Reading a minibinder interface on an ascorbate-specific EIIB protein

The surface this binder covers is one side of a helix, the short loop leading into it, and a second loop nearby. It offers a mix of exposed backbone, greasy side chains and a few charges. It belongs to the EIIB component of the ascorbate-specific PTS system, part of the machinery bacteria use to take up ascorbate.

The target sequence is: MARKQPIRVVAACGLGTGTALYLKMTVEEILKKAGIPAVVETADASLAPTITADIIVTGPDLAEMFRQRARAREIVAVTNYGNRAEIQEKLLAAVQRLEG

The starting design is a helical minibinder of 93 residues: SNSKKFSDHKIEAVMLMVLEILKDDGDEDVIKRFKNSKLSLSEKRKIAEDFIRKKLKEKGRDDLLKKFDEIAKAKSNEEFAKELMDLNQDYPQ

Modelled complex:
């Protein structure tokens, strides 16, 4: 494949900075292993209207708010922040939809 | 499985995430204490262990407290974080 532009992913949650950082690092690990170029950032949920991203990865409490207020192509709502397998499954499906 | 080595940054993030999951509104002091940049990872671990035990007991989770006491015996901070992450996956949010 020819070189692709990195996708922009924002990890955001309402719990705190540690959880957001964990999501960021987890998303980075998943995308790197899959060979998908990406820039991953954390964001404060209170800044939702300022967020523009290809994918937002967030928790169950914030997904609807991001769907309504942020400019993202895909919202990945995980039900358990610590569940890497759930994050991976939903994240890679969202990436596939961006490429379709 | 956690065959990959964790960086200190990841170890700290796992501990902080668990504190954030367990805390109530009156618990923000522990988060501030934990985030003190002058603390070693082992010092942060002691703060996290005390708080996690306290919260699991308060929340009536003696089942998880028993498992946590085994995790707290981990000889390295990396092993502690890996086992803590596995325990956290079973805690509803």
């Amino acid at each position: 494949m020819a070189r692709k532009q990195p996708i922009r992913v924002v990890a955001a949650c309402g719990l705190g900075t540690g959880t957001a950082l964990y999501l960021k690092m987890t998303v980075e690990e998943i995308l790197k292993k899959a060979g998908i170029p990406a820039v991953v950032e954390t964001a404060d949920a209170s800044l939702a209207p300022t967020i523009t991203a290809d994918i937002i990865v967030t928790g169950p409490d914030l997904a609807e708010m991001f769907r309504q207020r942020a400019r993202a192509r895909e919202i990945v709502a995980v039900t358990n922040y610590g569940n890497r397998a759930e994050i991976q499954e939903k994240l890679l499906a969202a990436v596939q939809r961006l490429e379709g | 499985s956690n065959s990959k080595k964790f960086s200190d940054h990841k170890i700290e993030a796992v501990m902080l995430m668990v504190l954030e999951i367990l805390k109530d509104d009156g618990d923000e002091d522990v988060i501030k204490r934990f985030k003190n940049s002058k603390l070693s990872l082992s010092e942060k671990r002691k703060i996290a262990e005390d708080f996690i035990r306290k919260k699991l007991k308060e929340k009536g989770r003696d089942d998880l407290l028993k498992k946590f006491d085994e995790i707290a015996k981990a000889k390295s901070n990396e092993e502690f974080a890996k086992e803590l992450m596995d325990l956290n996956q079973d805690y509803p949010q």

All the structures and binding effects here are computed rather than measured, and they could be mistaken.

In the starting model, the binder's first helix lies along the target from Leu15 to Glu29. Its second helix reaches target Thr17, and its fifth meets target Tyr22 and the loop around Asn80. Each variant makes one edit to the best design so far, the incumbent, and is compared with it.

Binder Met17, in the first helix, rests against target Thr19 and Tyr22. Can I order M17S without worrying about losing binding? No, binding is predicted to drop, and the starting design stays the incumbent. The variant has no reliable placement on the target, so there are no new contacts to read. Serine is short and polar, and it probably leaves bare a surface that methionine's long nonpolar chain covers.

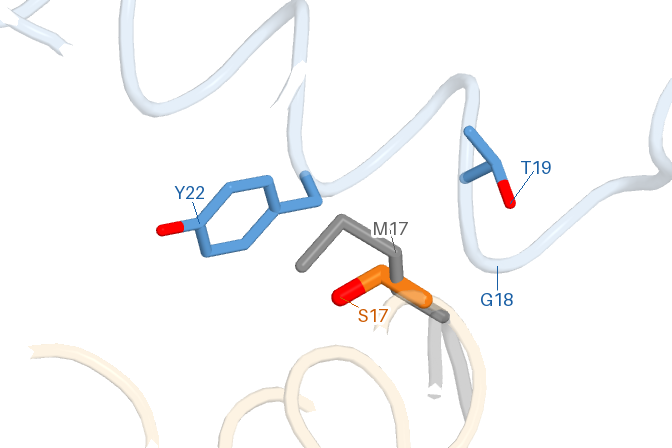
M17S beside target Gly18, Thr19 and Tyr22, with the old side chain in gray, the new one in orange and the target's residues in blue. In every panel, a dashed line is a polar contact in that particular model; the discussion ignores those that don't recur across predictions.

Binder Met85 touches target Tyr22 from the fifth helix. Is the effect of M85Y on affinity enhancing, neutral or detrimental? Neutral, by prediction, so the edit is not kept. The binder shifts, and the new tyrosine lies against target Tyr22, Met25 and Glu29, hydrogen bonding to Glu29 and to the side chain and backbone of Thr26.

The shift reaches other residues too. Binder Asn2 gains a hydrogen bond to target Glu29, binder Phe6 meets target Met25, and binder Lys10 meets target Leu21. That lysine moves away from the like charge of target Arg84 but loses its salt bridge to Glu29, while binder Glu20 loses touch with target Gly16. The gains and losses appear to cancel.

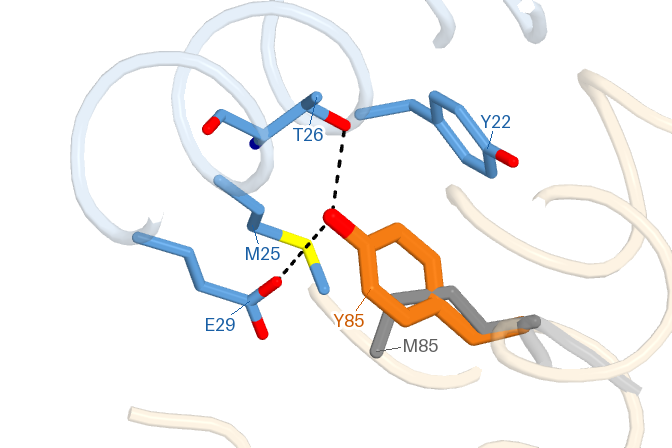
M85Y with target Tyr22, Met25, Thr26 and Glu29, the old binder laid onto the new pose.

M17L puts leucine where the binder's methionine meets target Thr19 and Tyr22. Is it worth it? Probably not, since binding is predicted to fall, and methionine stays. The model cannot settle on a bound arrangement. Leucine is hydrophobic and similar in size, but it is branched and has less reach, which suggests that shape matters here as well as greasiness.

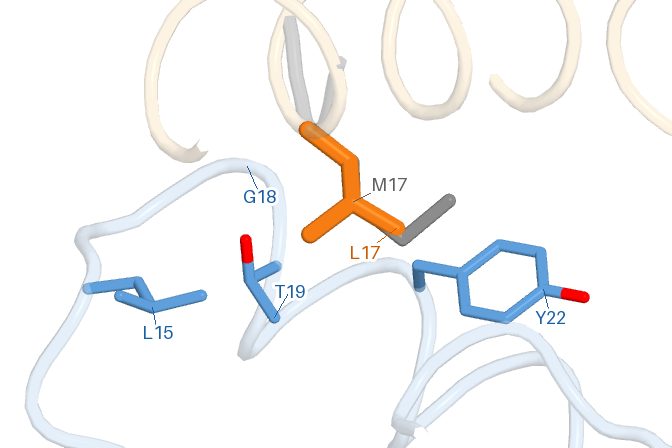
M17L laid onto the earlier design's pose, with target Leu15, Gly18, Thr19 and Tyr22.

Next door, binder Leu16 covers target Gly18. True or false: with L16D, the binder no longer binds as well as the incumbent? True, it is expected to bind less well, and the edit is dropped. No trustworthy complex emerges. Glycine has no side chain, so a residue covering it lies close to the target's backbone. Aspartate would likely have to shed water there with no positive partner to repay the cost.

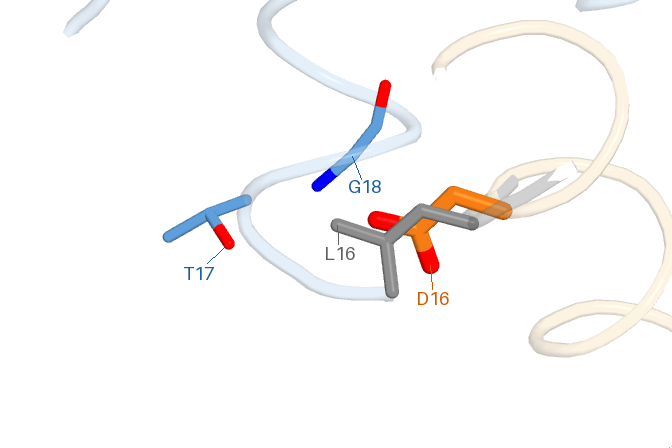
L16D beside target Thr17 and Gly18.

Binder Ala48 sits in the third helix and makes no lasting contact with the target. Can the A48V variant out-bind the incumbent? No, the prediction is a tie, and alanine stays. Valine does not engage the target either, so its extra bulk presumably has little bearing on the interface.

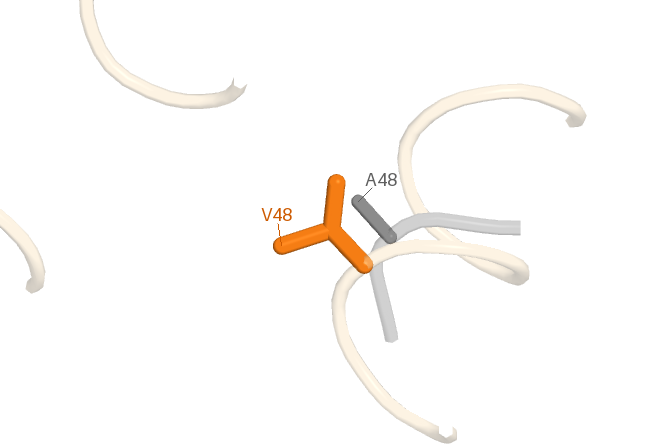
A48V, with no target residue close enough to be drawn.

Back in the first helix, binder Lys10 leans on target Met25 and forms a salt bridge with Glu29, though it also sits near the target's positive Arg84. Can I order K10M without putting binding at risk? No, the modelled binding weakens, so lysine is retained. The variant's position on the target is uncertain. Methionine could keep the nonpolar contact and remove the repulsion, but it cannot form the salt bridge, which seems to be worth more.

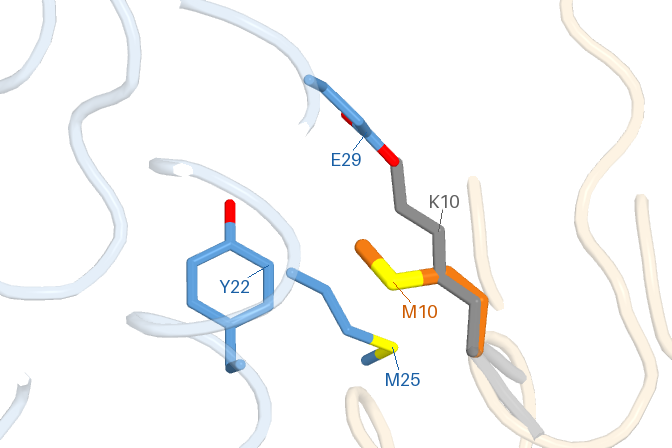
K10M laid onto the earlier design's pose, with target Tyr22, Met25 and Glu29.

M17W brings the largest side chain to the binder's contact with target Thr19 and Tyr22. Should we class it as enhancing, neutral or detrimental? Detrimental to predicted affinity, and the incumbent stands. No convincing docked structure results. A rigid double ring plausibly cannot fit a space that suits a slim, flexible methionine.

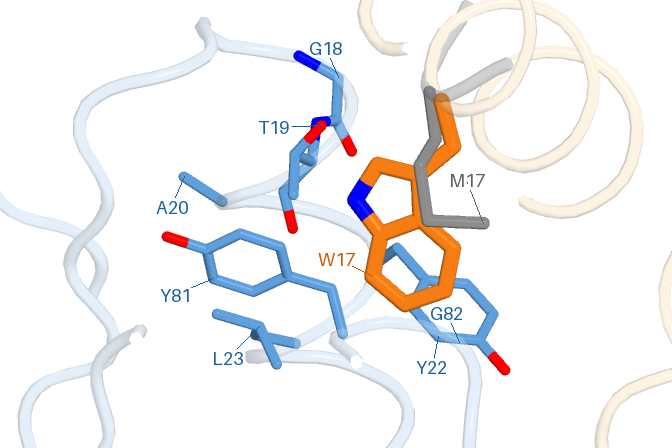
M17W laid onto the earlier design's pose, with target Gly18, Thr19, Ala20, Tyr22, Leu23, Tyr81 and Gly82.

Binder Glu20, in the first helix, nestles against target Leu15, Gly16 and Gly18. It hydrogen bonds to the target backbone at Thr17, Gly18 and Thr19, and to the Thr19 side chain. Is E20Y worth making? Probably not: a loss of binding is predicted, and glutamate stays. The variant cannot be placed with confidence. The first turn of a helix exposes backbone NH groups and carries a partial positive charge, making it a natural home for a carboxylate. A bulky, neutral tyrosine is unlikely to reproduce that fit.

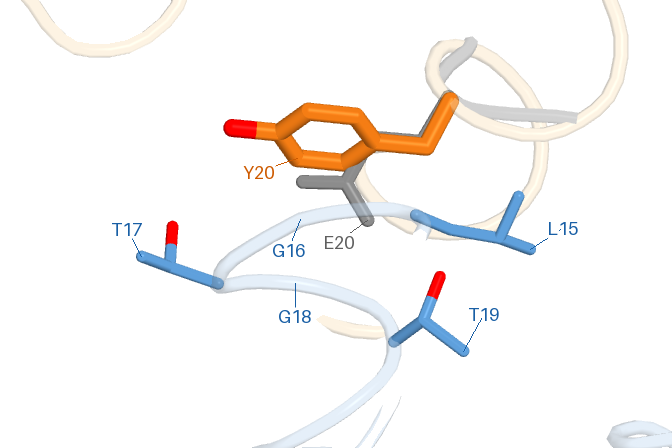
E20Y laid onto the earlier design's pose, with target Leu15, Gly16, Thr17, Gly18 and Thr19.

On the same helix, binder Ala13 sets its methyl group against target Leu21. True or false: A13S leaves the binder weaker than the incumbent? True, according to the prediction, so it is set aside. The bound arrangement is left unresolved. Serine adds only a hydroxyl, but that group probably ends up against nonpolar surface without a hydrogen bonding partner.

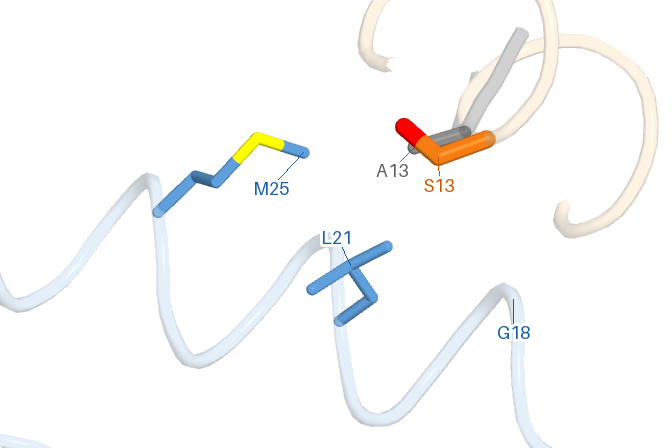
A13S beside target Gly18, Leu21 and Met25.

One turn earlier, binder His9 also lies against target Leu21. Can the H9K variant out-bind the incumbent? Yes, and by a large predicted margin, so it becomes the new incumbent. Lys9 only grazes target Met25, and the contacts do not explain so large a gain. Lysine generally favors a helix more than histidine does, which may help steady this part of the binder.

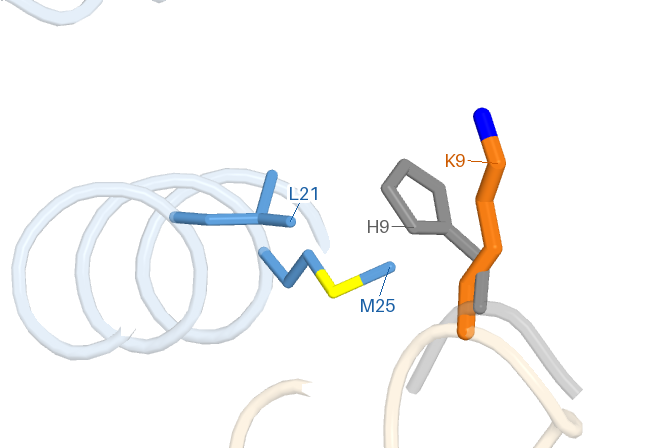
H9K beside target Leu21 and Met25.

With Lys9 in place, binder Met17 still rests on target Thr19 and Tyr22. Can I order M17G without worrying about binding? No, predicted binding falls sharply, and the edit is discarded. The model finds no dependable way to seat the variant. Glycine removes the side chain altogether and tends to loosen helices, so it probably costs both the contact and the structure supporting it.

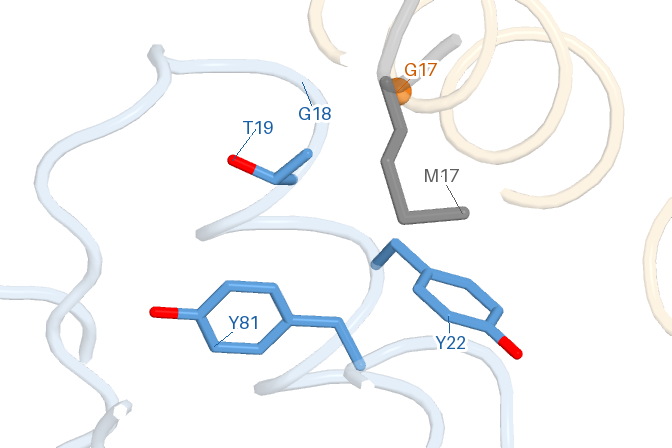
M17G beside target Gly18, Thr19, Tyr22 and Tyr81.

Binder Ser1, at the tip of the opening loop, has no consistent contact with the target. Is S1W enhancing, neutral or detrimental? Detrimental to computed affinity, so serine remains. Tryptophan does gain a contact, lying against target Arg84, which leaves the loss unexplained. An added contact is evidently no guarantee of a better design.

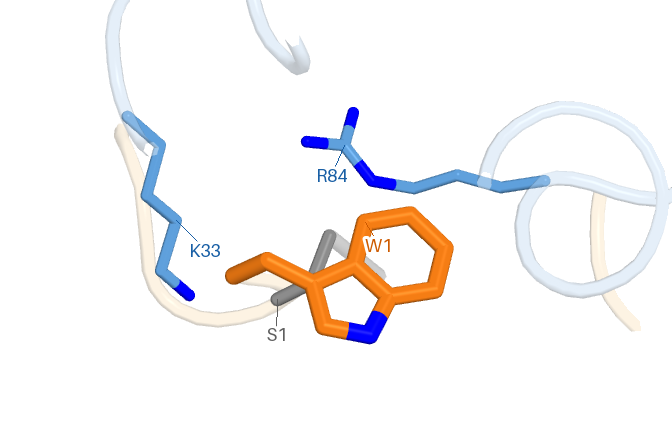
S1W with target Lys33 and Arg84.

Binder Lys4, in the same loop, also lacks a regular partner on the target. Is reversing its charge with K4E worth it? Probably, yes. A gain in binding is predicted, and K4E joins H9K in the incumbent. Glu4 makes no persistent contact in this model, although at the binder's other end Gln93 now touches target Asn80. One possible reason for the gain is longer-range electrostatics, since target Lys33 is in the neighborhood and would favor an acid over another lysine.

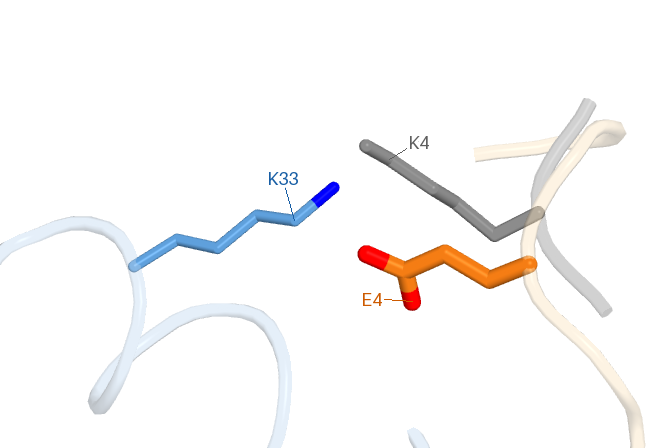
K4E with target Lys33.

In this incumbent, binder Ala13 touches both Leu21 and Tyr22 of the target. True or false: with A13K, the binder no longer binds as well? True, it is predicted to bind far less well, and alanine is kept. No credible bound structure comes out. Lysine is long and charged, and together with the serine result this points to a tight, nonpolar spot.

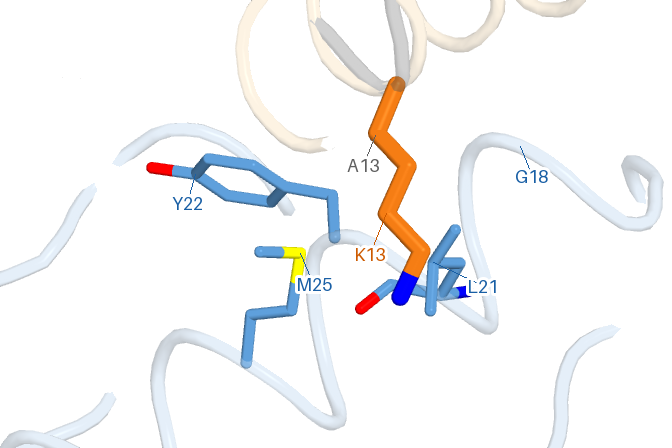
A13K laid onto the earlier design's pose, with target Gly18, Leu21, Tyr22 and Met25.

Binder Asn88, in the fifth helix, only brushes target Asn80 and Gly82. Can the N88M variant out-bind the incumbent? Yes, the prediction says it can, and the edit is carried forward. The backbone of Met88 hydrogen bonds to target Asn80, and binder Gln89 regains a backbone bond to Asn80 that it has in the starting design. Binder Ile21 now meets target Tyr81, and binder Lys10 settles against target Glu29. Because Met88 bonds through its backbone, its side chain may help indirectly, by changing how the helix sits against the target loop.

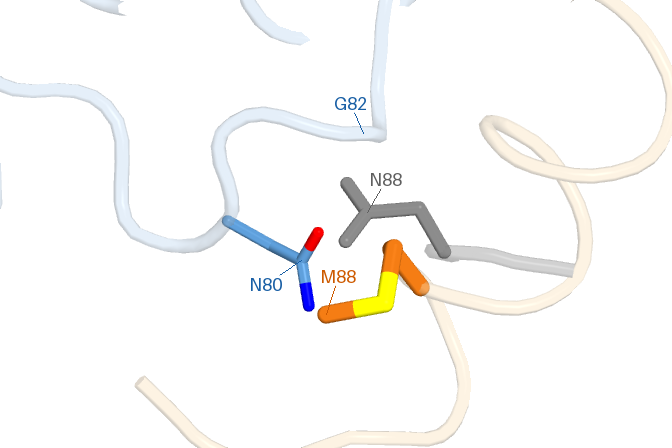
N88M beside target Asn80 and Gly82.

Binder Met88 now holds that backbone bond to target Asn80. Can I order M88I without fear of losing binding? Yes, binding is expected to hold about steady, though with no gain the incumbent keeps methionine. Isoleucine only skims target Asn80 and Gly82, and the backbone bonds to Asn80 from this position and from binder Tyr91 disappear. The tie suggests that those bonds are dispensable and that either hydrophobic side chain serves.

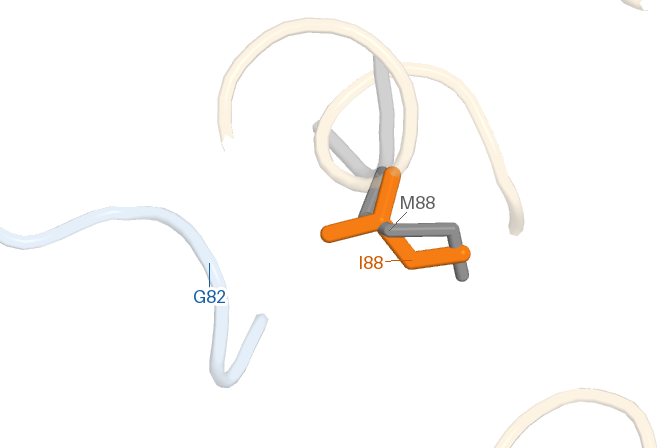
M88I beside target Gly82.

The best design overall is H9K/K4E/N88M, with a confidently modelled interface and far better predicted binding than the start. Its sequence is: SNSEKFSDKKIEAVMLMVLEILKDDGDEDVIKRFKNSKLSLSEKRKIAEDFIRKKLKEKGRDDLLKKFDEIAKAKSNEEFAKELMDLMQDYPQ

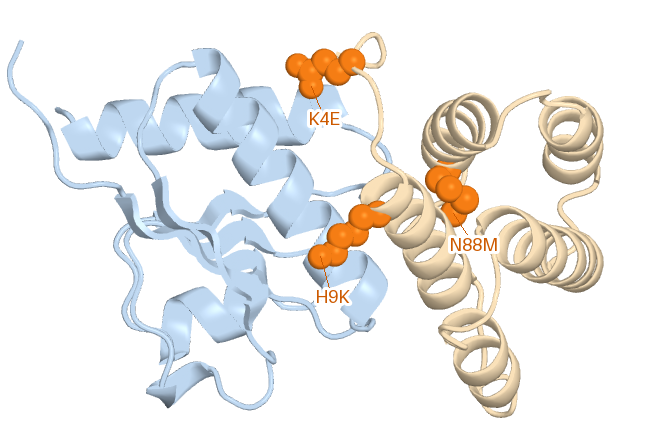
The whole final complex, with the target in pale blue, the binder in pale orange and the side chains that differ from the start as orange spheres.

For this target, the predictions favor a binder helix with a nonpolar middle and a charged anchor on each side. Binder Glu20 caps the start of the target helix, and binder Lys10 pairs with target Glu29. Between them, position 13 does best as a small alanine against target Leu21 and Tyr22, and position 16 as a hydrophobic residue over target Gly18. Position 17 favors methionine, which in the final model reaches target Thr19, Tyr22 and Tyr81. Binder Val14 and Ile21 extend the nonpolar patch and binder Lys35 hydrogen bonds to target Thr17, though no variant tests these.

Around that core, the predictions strongly favor lysine over histidine at binder position 9, which lies against target Leu21 in the final model. They favor glutamate at position 4, which ends up in a salt bridge with target Lys33 despite the nearby Glu29. Methionine or isoleucine suits position 88, where the binder's fifth helix and tail follow the target loop from Asn80 to Asn83, and position 85 accepts methionine or tyrosine. The changes to avoid, by prediction, are polar or charged residues at binder positions 13 and 16, smaller, branched or bulkier replacements for Met17, tryptophan at position 1, and the loss of either charged anchor.